# Minibinder design against phosphocarrier protein HPr

Target, phosphocarrier protein HPr: MLERELTVSNRLGLHARATAKLVQTLAPFRCNVTMAAKGREINAKSIMGVMLLAAGQGTPVTVRINGEDEAAAMEAVVGLFERRFDEDS

Starting binder: GKEEKEVNFVARKVKRAIEENPDDPKAVREFIELFMKDAREEIKKNGKDGEPYREFLELLESYLN

Co-folded model of the target and the binder:
Amino acid sequence: MLERELTVSNRLGLHARATAKLVQTLAPFRCNVTMAAKGREINAKSIMGVMLLAAGQGTPVTVRINGEDEAAAMEAVVGLFERRFDEDS
Amino acid sequence: GKEEKEVNFVARKVKRAIEENPDDPKAVREFIELFMKDAREEIKKNGKDGEPYREFLELLESYLN
């Protein structure tokens, strides 16, 4: 199991488009992925779950990944956060 | 209840996202299908308490027609 704290840095946060990109990025991995923020913990492969997280810009998110491909999945998630979900700000 | 409130919150966000991105129908379809998948799973999981998810699924299907 891997655990990492990441910060939502794109201006709009985990709104619909960013959430879709996160869920689609995680879909090919076999591992279990959870994200926790604002007192809520959700399955990061569930778009409804991630939408309910409603993490805005600046929100710290704890990502936990457990499975055989956990290292590749964490690299993909970290990269997505670092690129601000490919949004301009 | 709680399920209804959560579904209504998500439904408002989905509607807004579709309205803001009208010129990319492939992306909109893929986006809607992610929610349909989850709604179907929640309907199975919740049995008779799954009606808000069933209503949500109907709304999502209407966007694809």

All structures and binding effects here are computed, not measured.

## 1. Lys5 to Arg

The Lys5 to Arg variant is predicted to bind on par with the reference, the best design so far, which here is the starting binder. Neither side chain makes a steady target contact from this position in helix 1, and the positive charge is conserved. The reference is unchanged.

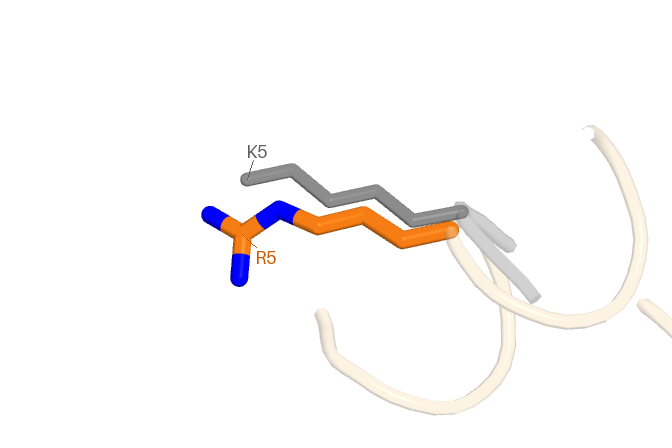
Lys5 to Arg, with the old side chain gray and the new one orange; target residues, blue in close-ups, are too distant to be drawn. In every panel, a dashed line is a polar contact in that particular model; some don't hold up in repeat predictions, and the text doesn't count them.

## 2. Phe9 to Pro

With Phe9 to Pro, predicted affinity falls sharply. Phe9 rests against target Leu52, whereas the variant cannot be placed on the target with confidence. Proline removes the aromatic surface and lacks the backbone NH that helix 1 needs for hydrogen bonding, so both packing and fold may suffer. Phe9 stays.

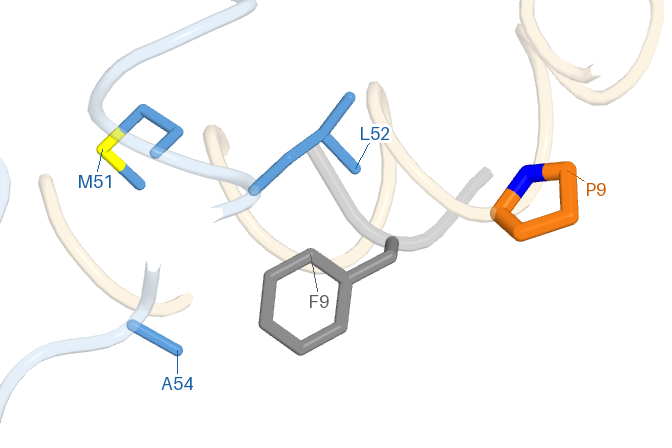
Phe9 to Pro, with target Met51, Leu52 and Ala54.

## 3. Glu6 to Phe and Lys13 to Trp

For this binder, Glu6 to Phe with Lys13 to Trp is predicted to hinder binding severely. In the reference's helix 1, Glu6 forms a salt bridge with target Arg40 and touches target Leu52, while Lys13 lies against target Met51. The variant has no reliable pose. Bulky rings may fit poorly where flexible, charged chains sat, but neither mutation can be singled out. Both are dropped.

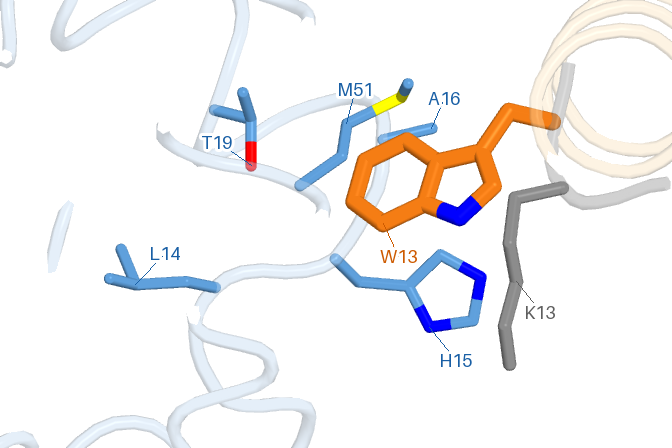
Lys13 to Trp, with target Leu14, His15, Ala16, Thr19 and Met51.

## 4. Glu6 to Val

The computed effect of Glu6 to Val leaves binding comparable to the reference. Valine still touches target Leu52 but cannot pair with target Arg40, and binder Val10 also loses its Leu52 contact. The salt bridge therefore seems dispensable. The reference keeps Glu6.

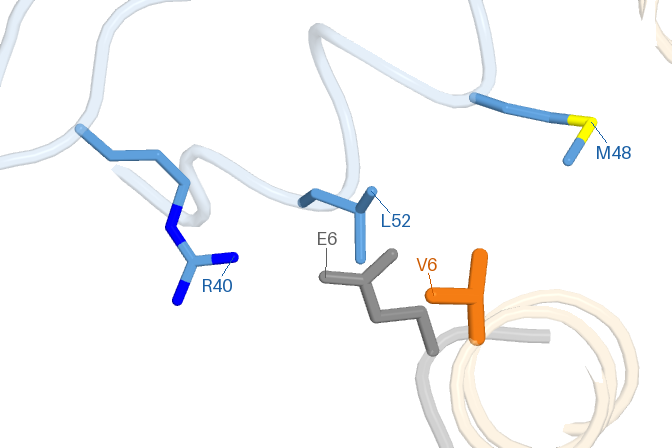
Glu6 to Val, with target Arg40, Met48 and Leu52.

## 5. Phe35 to Val and Asn46 to Lys

Pairing Phe35 to Val with Asn46 to Lys, both in helix 2, has no clear effect on predicted binding. Binder position 46 makes no steady contact either way. The smaller Val35 keeps target Ile47 and Met48 but no longer reaches Met51, which binder Val10 and Phe31 now touch instead.

Those residues give up target Leu52 and Ala20, respectively, and binder Glu6 loses its salt bridge. The repacking may offset the missing ring. Neither mutation is kept.

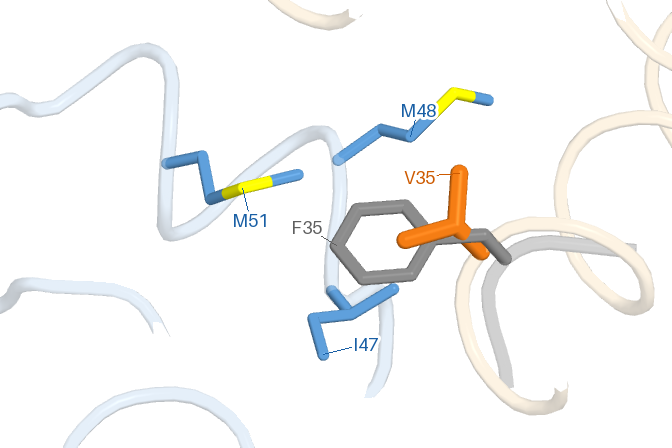
Phe35 to Val, with target Ile47, Met48 and Met51.

## 6. Val10 to Phe

On this prediction, Val10 to Phe makes binding stronger. From helix 1, valine touches only target Leu52, while phenylalanine also reaches Met48, and neighboring binder Phe9 gains target Met51. Fuller coverage of this nonpolar patch probably outweighs the loss of the binder's Glu6 salt bridge and of Phe35's contact with target Met51. This variant becomes the reference.

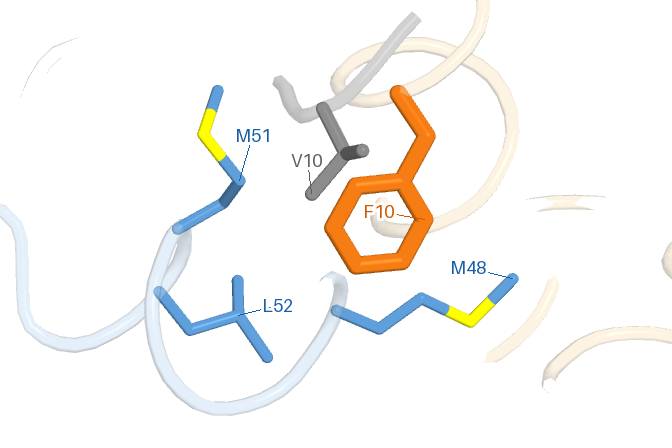
Val10 to Phe, with target Met48, Met51 and Leu52.

## 7. Lys13 to Gln and Ala39 to Glu

The variant carrying Lys13 to Gln and Ala39 to Glu is predicted to bind more weakly than the reference. The binder adopts a different pose, with residue 13 against target Ile47 instead of Met51. In helix 2, Ala39 only grazes target Met48, whereas Glu39 forms a salt bridge with target Arg17. That pairing apparently fails to compensate for leaving the original fit, though either mutation could drive the shift. Both are discarded.

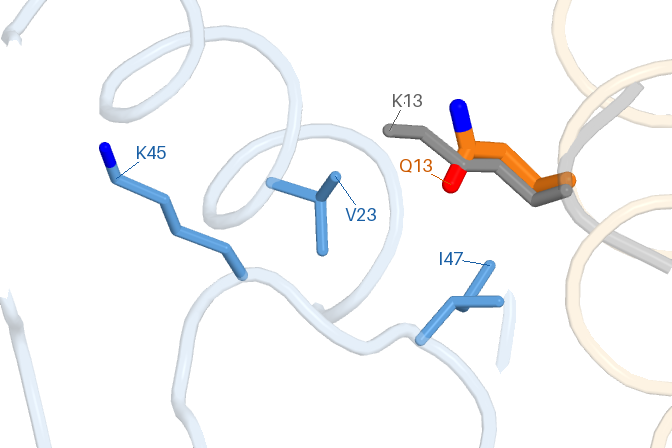
Lys13 to Gln, with the old binder laid onto the new pose and target Val23, Lys45 and Ile47 drawn.

## 8. Glu6 to Ala and Leu34 to Ile

Following Glu6 to Ala and Leu34 to Ile, predicted affinity decreases greatly. Ala6 loses the contact Glu6 makes with target Leu52, while Ile34, in helix 2, touches target Ala20, Gln24 and Ile47 just as leucine does. The contacts do not explain so large a drop. Isoleucine's branching near the backbone might strain the helix or its packing, but neither mutation is tested alone. The reference stands.

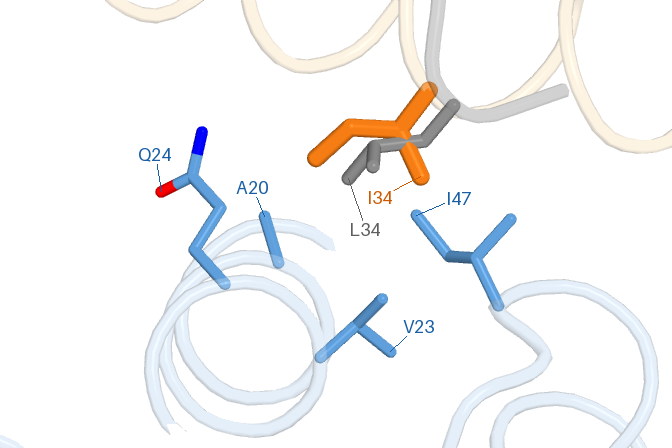
Leu34 to Ile, with target Ala20, Val23, Gln24 and Ile47.

## 9. Ala27 to Phe and Glu30 to Leu

Ala27 to Phe together with Glu30 to Leu, both in helix 2, is predicted to help binding greatly. Ala27 has no steady contact, but Phe27 lies against target Ala16 and Arg17. Leu30 settles onto target Gln24, which Glu30 only brushes and binder Leu34 now releases. Binder Asp24 gains a salt bridge with target Arg17, and binder Phe31 gains target Met51.

Arginine and glutamine have hydrocarbon stems that nonpolar side chains can cover, so the pair plausibly extends the buried surface. The credit cannot be divided between them. Both enter the reference.

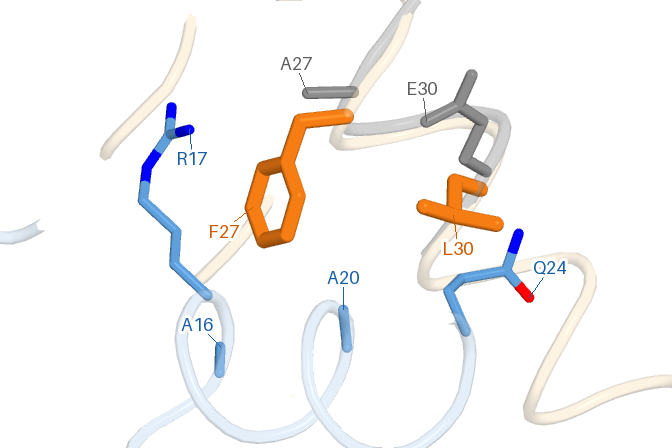
Ala27 to Phe and Glu30 to Leu, with target Ala16, Arg17, Ala20 and Gln24.

## 10. Lys44 to Arg and Glu51 to Gly

With Lys44 to Arg and Glu51 to Gly, modelled binding remains comparable to the reference. These binder positions, in helices 2 and 3, have no steady target contact before or after. Glycine can destabilize a helix, but no binding penalty shows here. Neither mutation is retained.

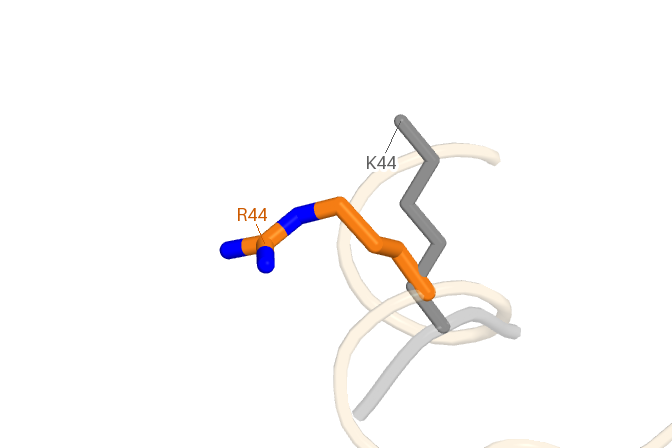
Lys44 to Arg, with no target residue near enough to draw.

## 11. Lys44 to Arg

Lys44 to Arg alone has no appreciable effect on predicted binding. It keeps the charge and again makes no steady contact, which suggests that the previous pair hides no opposing effects. Lys44 remains.

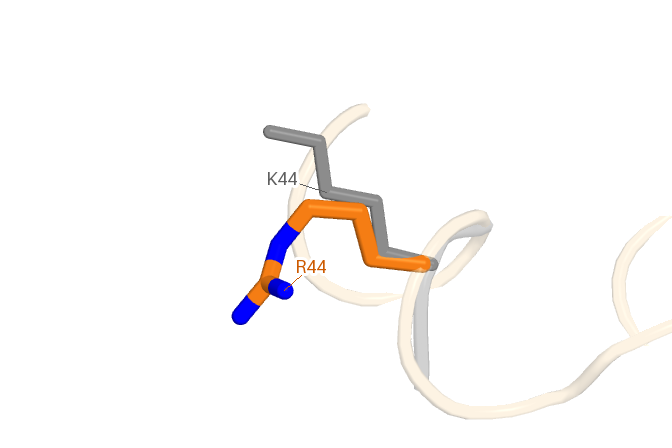
Lys44 to Arg alone, with the target out of drawing range.

## 12. Ile18 to Val and Glu19 to Lys

On this prediction, Ile18 to Val with Glu19 to Lys leaves binding about the same. One shortens a nonpolar side chain and the other reverses a charge, but neither helix 1 position engages the target in either form. The reference is unchanged.

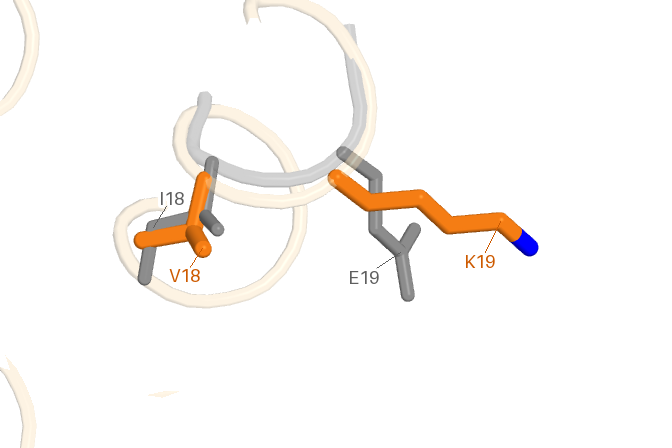
Ile18 to Val and Glu19 to Lys, with no target residue close enough to show.

## 13. Glu51 to Gly and Glu58 to Lys

The variant with Glu51 to Gly and Glu58 to Lys is computed to bind on par with the reference. Helix 3 becomes more positive, yet neither position has a steady target contact before or after, so charge here seems to matter little. Both mutations are set aside.

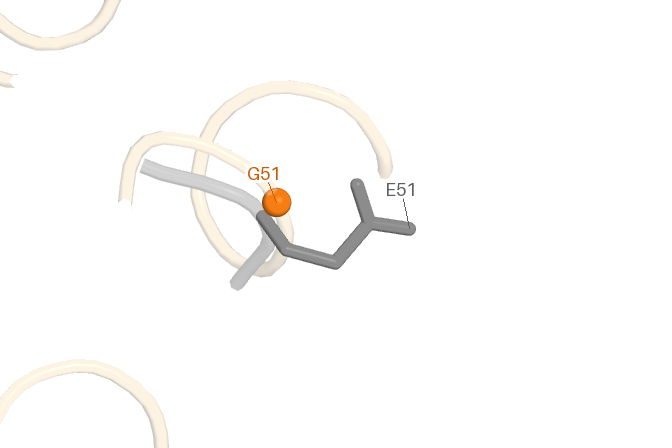
Glu51 to Gly, with no target residue within drawing distance.

## 14. Glu33 to Asn

Predicted affinity is maintained after Glu33 to Asn. Although next to binder Leu34 in helix 2, neither side chain steadily touches the target, so removing the charge probably costs the interface nothing. Glu33 stays.

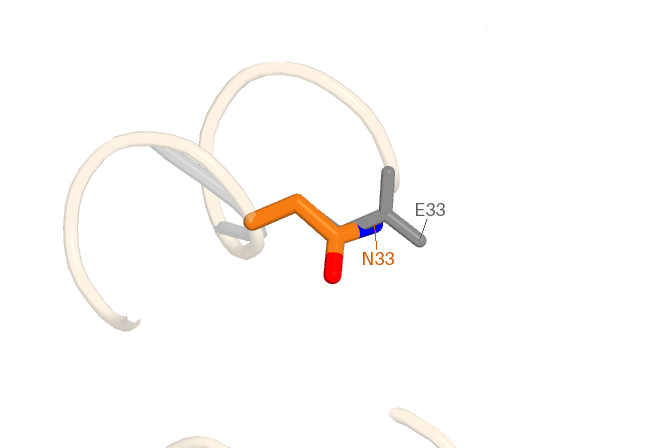
Glu33 to Asn, with no target residue nearby to draw.

## 15. Lys5 to Arg and Glu41 to Ala

For this binder, Lys5 to Arg with Glu41 to Ala is predicted to be neutral. Position 5 again lacks a steady target contact, as do both glutamate and alanine at position 41 in helix 2. Neither mutation is carried forward.

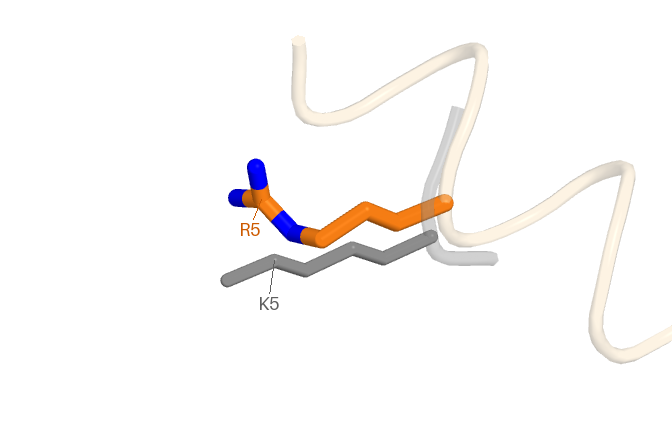
Lys5 to Arg, with the target too distant to appear.

## 16. Glu42 to Lys

Glu42 to Lys gives modelled binding comparable to the reference. From helix 2, glutamate only skims target Met48, while lysine's longer chain lies against it. Several binder residues already cover that methionine, which may be why the contact adds little. Glu42 is kept.

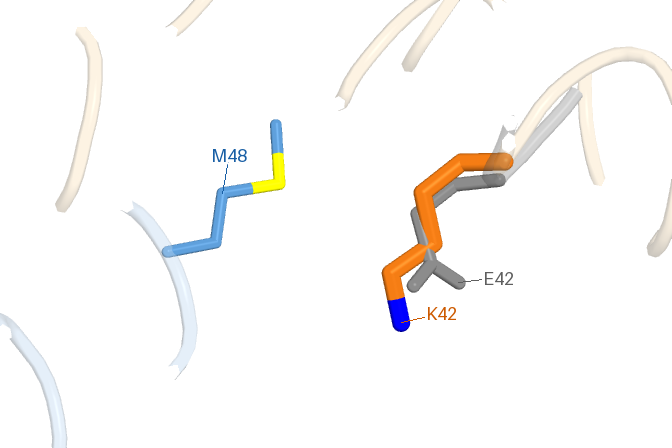
Glu42 to Lys, with target Met48.

## What HPr wants from a binder

The best design is variant 9, which carries Val10 to Phe, Ala27 to Phe and Glu30 to Leu. It is predicted to bind far better than the starting binder, with a confidently modelled interface.

Final binder: GKEEKEVNFFARKVKRAIEENPDDPKFVRLFIELFMKDAREEIKKNGKDGEPYREFLELLESYLN

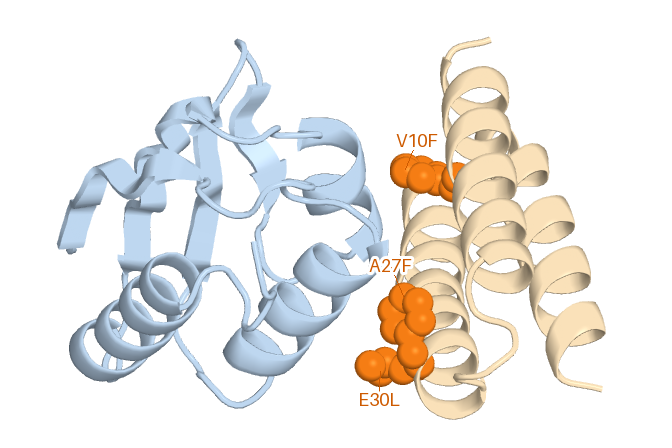
The final complex, with the target pale blue, the binder pale orange and side chains that differ from the start as orange spheres.

The predictions favor broad nonpolar coverage of target Ile47, Met48, Met51 and Leu52. Binder Phe9, Phe10, Phe31, Phe35, Tyr53 and Phe56 supply it, helped by Lys13 against Met51. A large ring is preferred to valine at binder position 10, whereas position 35 tolerates valine in the one pair tested.

Across target Ala16, Arg17, Ala20, Val23 and Gln24, the predictions favor aromatic Phe27 and aliphatic Leu30 together, alongside the binder's existing Phe31 and Leu34. Polar groups complete the interface. Binder Asn21 hydrogen-bonds to target Arg17 and binder Asp24 forms a salt bridge with it, while binder Asp38 hydrogen-bonds to target Ser46 and the backbone of Ile47 and Met48. These polar residues are never mutated, so their importance is inferred from structure alone.

The predictions disfavor proline at binder position 9 and the pairs Phe6 with Trp13, Gln13 with Glu39, and Ala6 with Ile34. Keeping Lys13 and Leu34 is therefore the cautious choice. The salt bridge to target Arg40 appears optional, and mutations at positions that stay clear of the target offer no predicted gain.